Nanobody edits against a DUF1330 protein

The target is a DUF1330 domain-containing protein from Rhodobacterales. Its site combines a helical face, neighbouring strands and a loop.

Target sequence: MEDEFGQSFVNSPPFHRDGPKRGYWVISIRILDEARYFTYLEAAIDAIDSLGGRMVIRSPEVIVGVGTPKPRLVVVEFGSLADAQKAFEDIAQQTAMLLYEGIAEYDLAIVEGYDDFG

Starting nanobody: QVQLQESGGGVVGPGGSLRLACAFSGRIFRLDDMAWFRQTPGEERDFVAAITMAGGRTSYGDFVEGRFTITRDNAKNTVNLQMNFLKPEDTADYYCAAVAWDEGGRLGFYWGQGTQVTVSS

Backbone model:
């Protein structure tokens, strides 16, 4: 967006860089079967890595401000929003299996970020 | 390089005890979890026990039935598996595993080479 004097967002936040903004999975998790979940974790780490993701937050606890959020938060970073969407399409059947087998409940949102750290 | 080295395996009679140890070494940013798995030939590996390195929270496979205890020593980057009241069905190769962040900030899952436990009459 440019203002009426032809200036654009040249004063973008100092953390904004050239190239596409990063994409993210924001995942809230409740573990139902800890033993089976730990076994799954190796496969999950390998899959995320092979899809170009980097886990940037892995919180074992969530400090509740209001409501009833799930007790774990995981954030995975991808090179772009499109990359995050494609990666989810590639892993969707695998993650549905976690729900079907009663290993974990989760919510996964795919969003675009502001920060262009690689 | 990350390395995991198990020790303490061997042969014991039914009802006996063994103590397995696993030492973690290598250049990492953060060690999140350590765990034990076991495997018999032709079978998939079974989850035995895990411990979170920060809080010390433990979990166990159902077959453990209170017979095994995982503990950690943060100063030595080691975990132990105390195995009591061993049964012939506990015979397996026991593998240590770790979940750790390397110095580049990448999360990884790492395996040791295994140590054999044999429970025989």
């Amino acid at each position: 967006m440019e203002d009426e004097f032809g200036q654009s967002f040249v004063n973008s936040p100092p953390f904004h860089r050239d190239g596409p903004k990063r994409g993210y999975w924001v995942i809230s998790i409740r573990i139902l079967d800890e033993a089976r979940y730990f076994t799954y974790l190796e496969a999950a780490i390998d899959a995320i890595d092979s899809l170009g993701g980097r886990m940037v937050i892995r919180s074992p606890e969530v400090i509740v401000g209001v409501g009833t959020p799930k007790p774990r938060l995981v954030v995975v970073e991808f090179g772009s929003l499109a990359d995050a969407q494609k990666a989810f399409e590639d892993i969707a059947q695998q993650t549905a299996m976690l729900l079907y087998e009663g290993i974990a409940e989760y919510d996964l949102a795919i969003v675009e970020g502001y920060d262009d750290f690689g | 390089q990350v390395q995991l080295q198990e020790s303490g395996g061997g042969v014991v009679g039914p009802g006996g005890s063994l103590r397995l140890a696993c030492a973690f070494s290598g250049r990492i940013f953060r060690l999140d979890d350590m765990a034990w798995f076991r495997q018999t030939p032709g079978e998939e590996r079974d989850f035995v026990a895990a411990i979170t390195m920060a809080g010390g929270r433990t979990s166990y496979g159902d077959f453990v039935e209170g017979r095994f205890t995982i503990t950690r020593d943060n100063a030595k980057n080691t975990v132990n598996l105390q195995m009591n009241f061993l049964k012939p069905e506990d015979t397996a190769d026991y593998y240590c595993a770790a979940v750790a962040w390397d110095e580049g900030g990448r999360l990884g899952f790492y395996w040791g080479q295994g140590t054999q436990v044999t429970v025989s009459s």

All structures and binding effects here are computed rather than measured, and may be mistaken. Numbering is sequential along each chain. Each design edits the current lead, initially the starting nanobody.

1. Does Phe109→Asn bind better or worse than the current lead? Result: Far worse, by prediction. In the binder's CDR3, Phe109 rests against target Phe38 and Glu42, whereas the variant cannot be placed reliably. A small polar amide probably cannot replace the ring's broad contact with the helix. The edit is dropped.

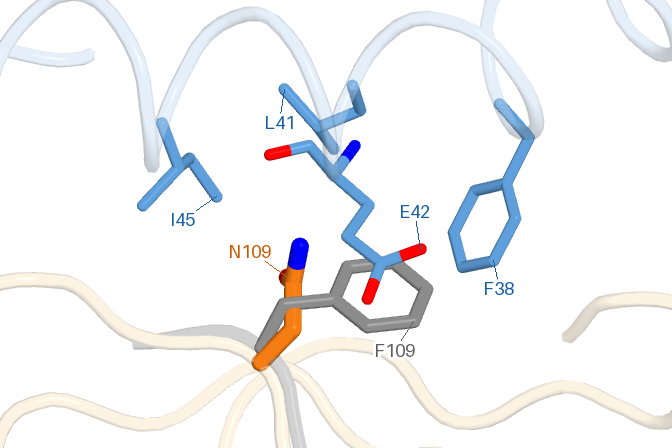
Phe109→Asn laid onto the earlier pose near target Phe38 and Glu42, with the old side chain gray, the new orange and target residues blue. In every panel, a dashed line is a polar contact in that particular model; the text goes by what most predictions agree on, which may be fewer bonds.

2. Is Ser59→Arg/Arg106→Asn likely to hurt the interaction? Result: Yes, it is predicted to. Binder Arg59 adds a salt bridge to target Glu34, but position 106 trades its bridge to target Asp49 for a glancing contact with Arg54. The loss may outweigh the gain, though neither edit is isolated. Both are dropped.

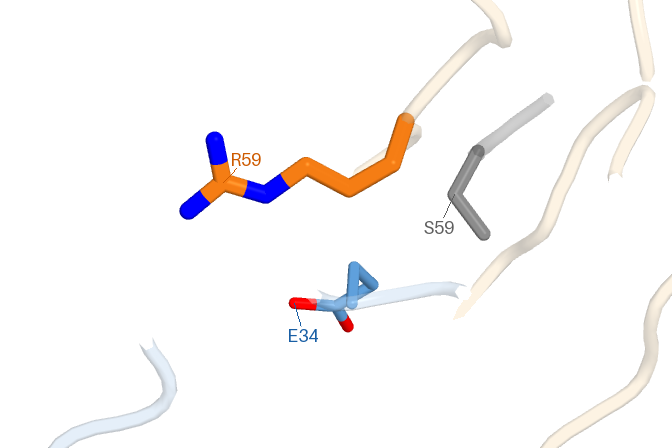
Ser59→Arg beside target Glu34.

3. Does Arg57→Trp/Arg106→Tyr lose or gain affinity? Result: It loses much of its predicted affinity. The edits remove binder Arg57's like-charge pairing with target Arg72, but also binder Arg106's bridge to target Asp49. No dependable pose emerges to show whether lost charge or added bulk matters more. The current lead stays.

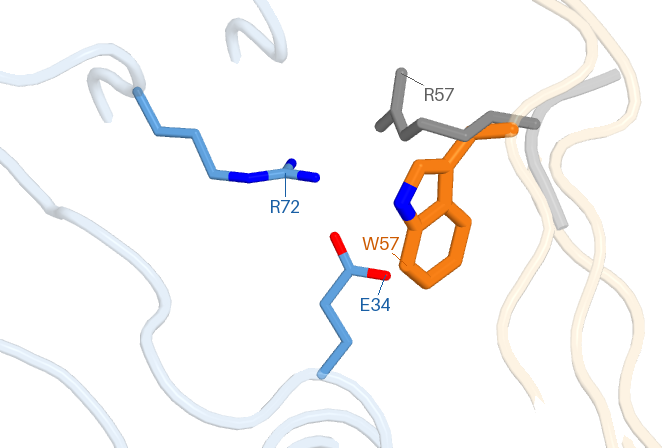
Arg57→Trp laid onto the earlier pose near target Glu34 and Arg72.

4. Would Leu107→Met/Phe109→Thr lose grip on the target? Result: Yes, its modelled grip loosens greatly. Binder Leu107 lies against target Ile45, Met55 and Arg58, while the variant's placement is uncertain. Losing the ring at 109 could be enough, as design 1 suggests, but methionine may contribute. Neither edit is kept.

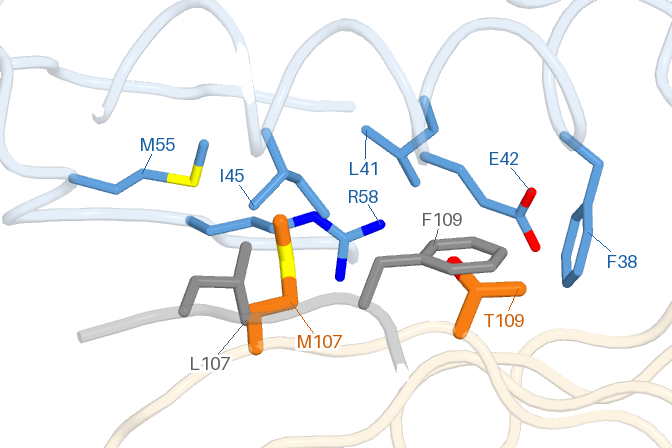
Leu107→Met/Phe109→Thr with target Phe38, Glu42, Ile45, Met55 and Arg58.

5. Is Gly105→Ala/Phe109→Leu a stronger binder? Result: No, it is predicted to be weaker. Binder Leu109 still meets target Phe38 and Glu42, and binder Ala105 only grazes target Met55. Elsewhere, binder Asp33 leaves target Phe38 and gains a bridge to Arg72. These contacts do not clearly explain the decline. Both edits are dropped.

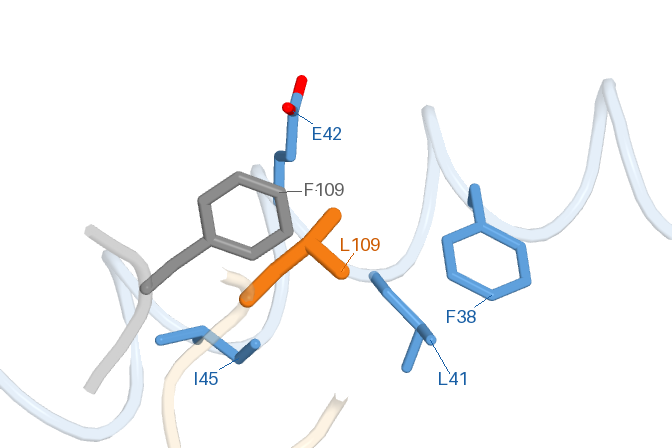
Phe109→Leu with target Phe38, Leu41, Glu42 and Ile45.

6. Does Asp33→Thr/Ala35→Ser bind better or worse? Result: Worse; predicted binding drops. Binder Thr33 still touches target Phe38 but cannot form aspartate's salt bridge to Arg58. Binder Ser35 loses alanine's contact with that same ring, and the pose changes. Either loss could be responsible, and the current lead stays.

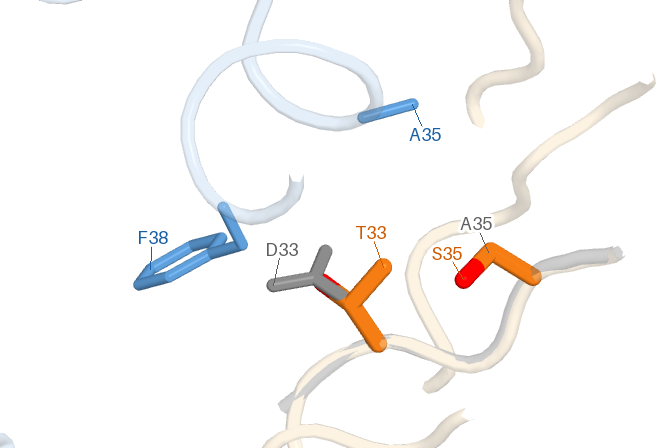
Asp33→Thr/Ala35→Ser near target Ala35 and Phe38, with the old binder laid onto the new pose.

7. Is Ser59→Arg/Trp101→Val likely to hurt the interaction? Result: Yes, weaker binding is expected. Binder Arg59 again bridges to target Glu34, but Val101 loses the tryptophan's contacts with target Met55 and Arg58. Valine is probably too short to cover these strands, although Arg59 may share the blame. Neither edit is kept.

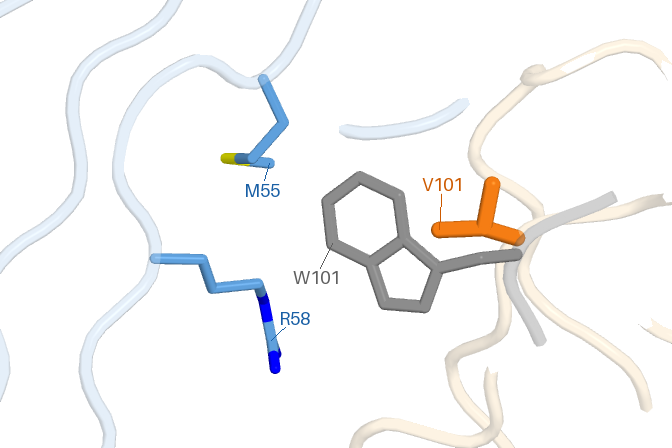
Trp101→Val beside target Met55 and Arg58.

8. Does Phe29→Leu/Ser59→Tyr lose or gain affinity? Result: It gains predicted affinity. In the binder's CDR2, Tyr59 keeps serine's contact with target Glu34, reaches Phe38 and hydrogen-bonds to Arg72. Binder Arg57 also no longer crowds that positive charge. Position 29 has no lasting contact either way, so tyrosine is the likelier contributor, though it is not tested alone. This becomes the current lead.

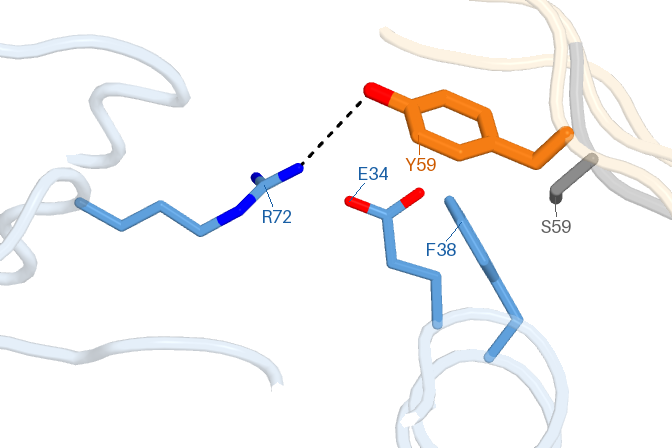
Ser59→Tyr with target Glu34, Phe38 and Arg72.

9. Would Tyr59→Phe lose grip? Result: No, its modelled grip stays about the same. Removing the hydroxyl ends the hydrogen bond to target Arg72, while the ring still lies against target Glu34 and Phe38. This suggests that aromatic packing matters more here than the hydrogen bond. The current lead retains Tyr59.

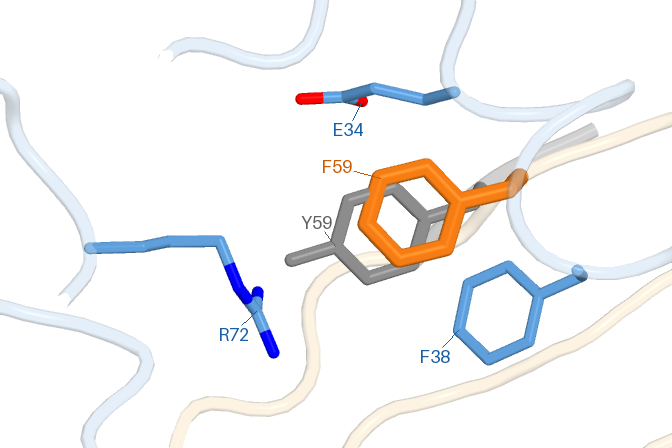
Tyr59→Phe with target Glu34, Phe38 and Arg72.

10. Is Asp32→Tyr/Leu107→Met a stronger binder? Result: No, it is predicted to be far weaker. The edits remove binder Asp32's charge pairing with target Arg58 and replace the leucine touching target Ile45 and Met55. The variant has no convincing placement. Met107 also appears in design 4, but never alone, so the cause remains open. Both edits are dropped.

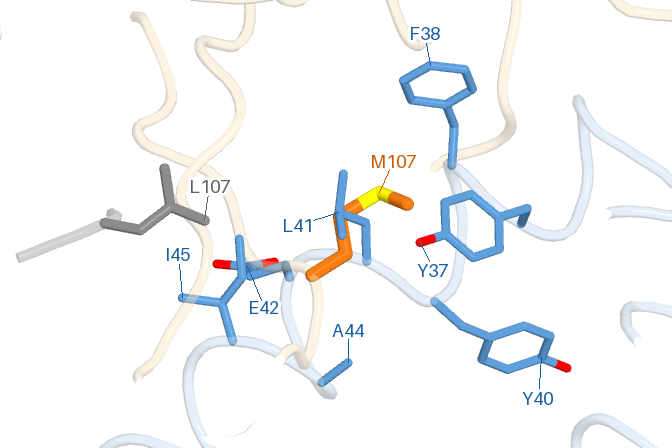
Leu107→Met laid onto the earlier pose near target Phe38, Leu41, Glu42 and Ile45.

11. Does Phe109→Leu alone bind better or worse? Result: Far worse; predicted binding drops sharply. In the current lead, Phe109 spans target Leu41, Glu42 and Ile45, whereas leucine reaches only Glu42. Hydrophobicity alone seems insufficient without the ring's size and flat shape. Phe109 stays.

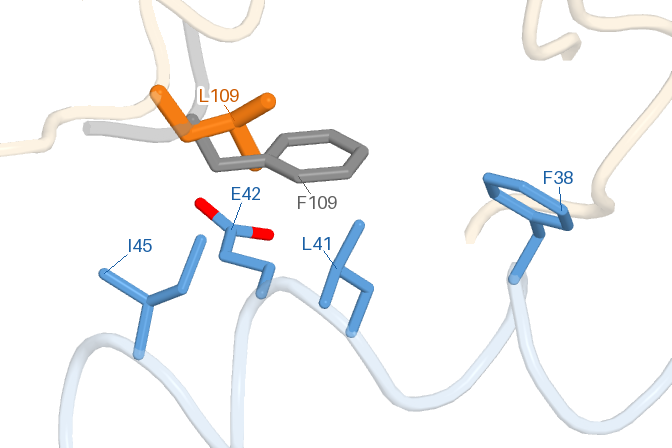
Phe109→Leu with target Phe38, Leu41, Glu42 and Ile45.

12. Is Asp33→Glu/Val99→Ile likely to hurt the interaction? Result: No, it is predicted to help. Binder Glu33 keeps the bridge to target Arg58, adds another to Arg72, and touches Phe38 and Pro60. Binder Ile99 settles against target Leu41 and Arg58, which valine only brushes. Binder Thr52 and the Gly55 backbone also gain hydrogen bonds to target Glu61. Each edit adds a carbon, plausibly extending reach with the same chemistry, but their shares are unknown. Both enter the current lead.

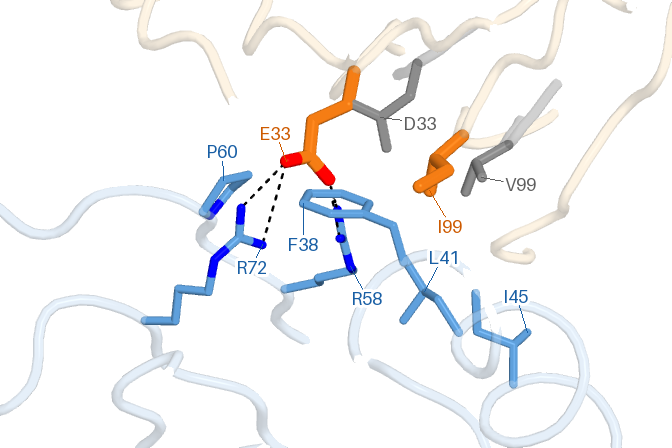
Asp33→Glu/Val99→Ile with target Phe38, Leu41, Arg58, Pro60 and Arg72.

13. Does Leu107→Val lose or gain affinity? Result: It gains computed affinity. Binder Val107 stays against target Met55 and Arg58 but gives up Ile45, and binder Glu33 leaves target Phe38. The contacts do not explain the gain; perhaps a compact side chain lets CDR3 sit more comfortably. Val107 is carried forward.

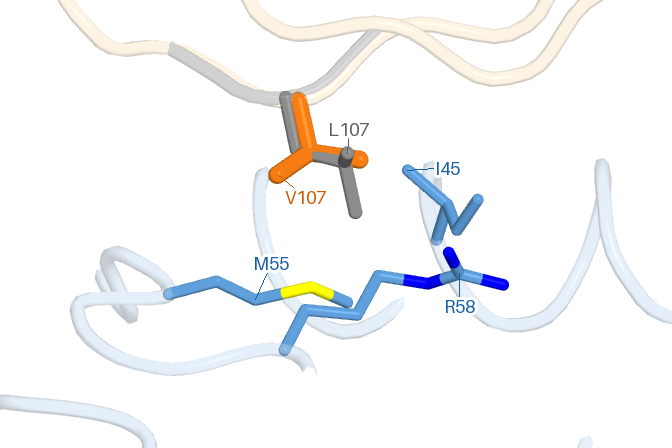
Leu107→Val with target Ile45, Met55 and Arg58.

14. Would Gly105→Lys lose grip? Result: Yes, its predicted grip loosens greatly. Binder Gly105 only skims target Met55, and the variant finds no reliable pose. Contacts offer little explanation, but the loop may need glycine's small size or backbone freedom. The edit is dropped.

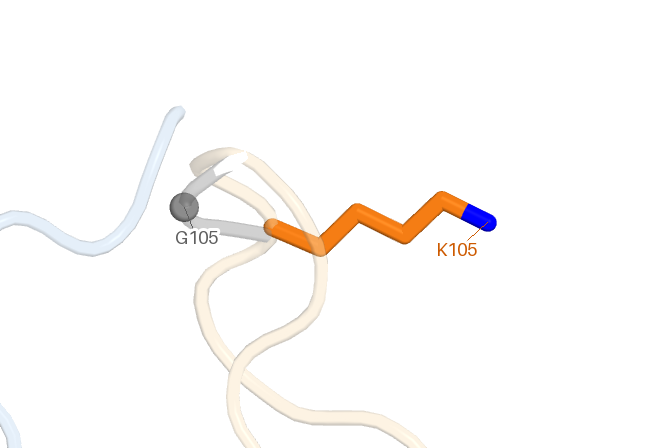
Gly105→Lys laid onto the earlier pose, with no target residue close enough to draw.

15. Is Leu31→Asn/Gly104→Ser a stronger binder? Result: No, it is expected to bind about as well. Binder Asn31 gains contact with target Ser59 and Pro60, while position 104 remains unengaged. Among other shifts, binder Arg30 and Asp32 lose their bonds to target Arg58, so gains and losses may cancel. Neither edit is kept.

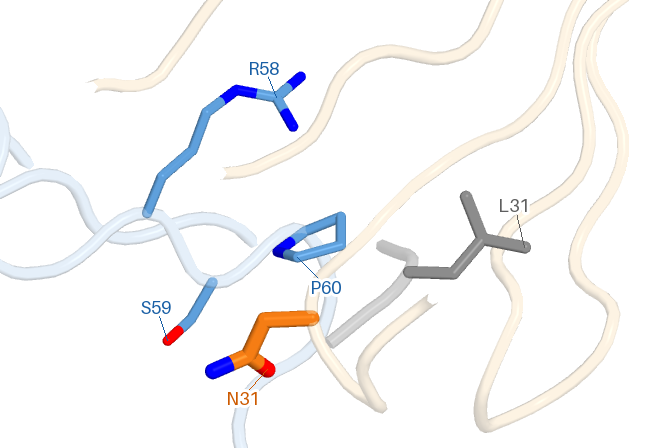
Leu31→Asn near target Arg58, Ser59 and Pro60, with the old binder laid onto the new pose.

16. Does Ala50→Arg bind better or worse? Result: Far worse, by prediction. Binder Arg50 keeps alanine's contact with target Phe38 and bridges to Glu34, but approaches the positively charged Arg72. Binder Tyr59 loses target Ile31, and binder Gly55 loses its bond to target Glu61. Repulsion and crowding probably outweigh the new bridge. Ala50 stays.

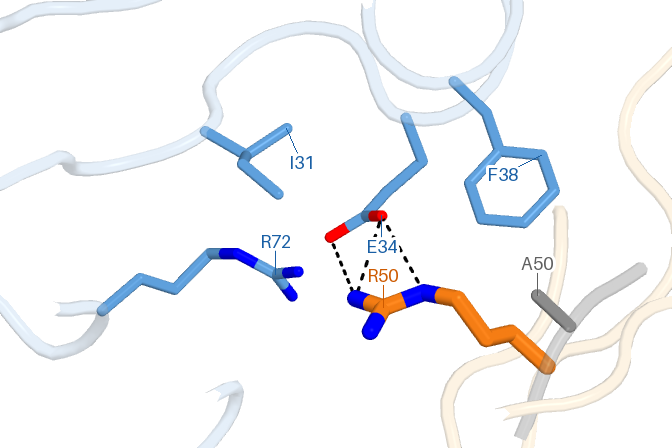
Ala50→Arg with target Ile31, Glu34, Phe38 and Arg72.

The best overall is design 13, which carries Phe29→Leu/Asp33→Glu/Ser59→Tyr/Val99→Ile/Leu107→Val and is predicted to bind far better than the start.

Final sequence: QVQLQESGGGVVGPGGSLRLACAFSGRILRLDEMAWFRQTPGEERDFVAAITMAGGRTYYGDFVEGRFTITRDNAKNTVNLQMNFLKPEDTADYYCAAIAWDEGGRVGFYWGQGTQVTVSS

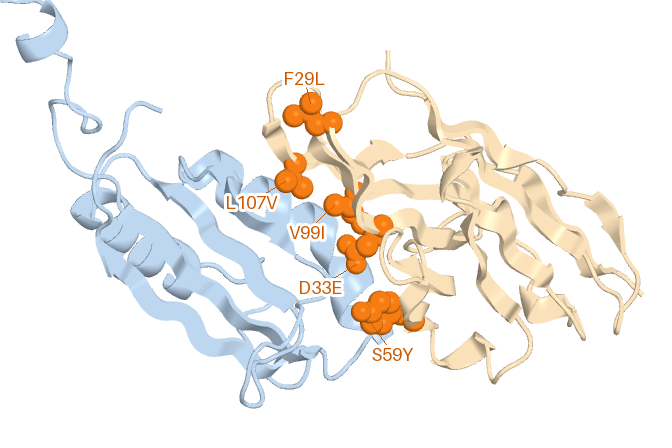
The final complex, with the target pale blue, the binder pale orange and the changed side chains as orange spheres.

Against this target, the predictions favor aromatic side chains at binder position 109, over target Leu41 and Glu42, and at 59, where tyrosine or phenylalanine meets target Glu34 and Phe38. Binder Phe37, Phe47 and Ala50 also surround target Phe38. Over the strands, they favor compact valine at binder 107 and, less certainly, broad tryptophan at 101. Binder Glu33, bridging target Arg58 and Arg72, is favored together with hydrophobic Ile99. Binder Arg106 opposite target Asp49 also seems worth keeping, though only paired edits test it.

The predictions argue against shrinking binder position 109, placing long positive side chains at 50 or 105 and, more tentatively, removing the acids at 32 or 33. An added salt bridge does not by itself ensure better predicted binding, since the side chain must also suit the space and charges around it.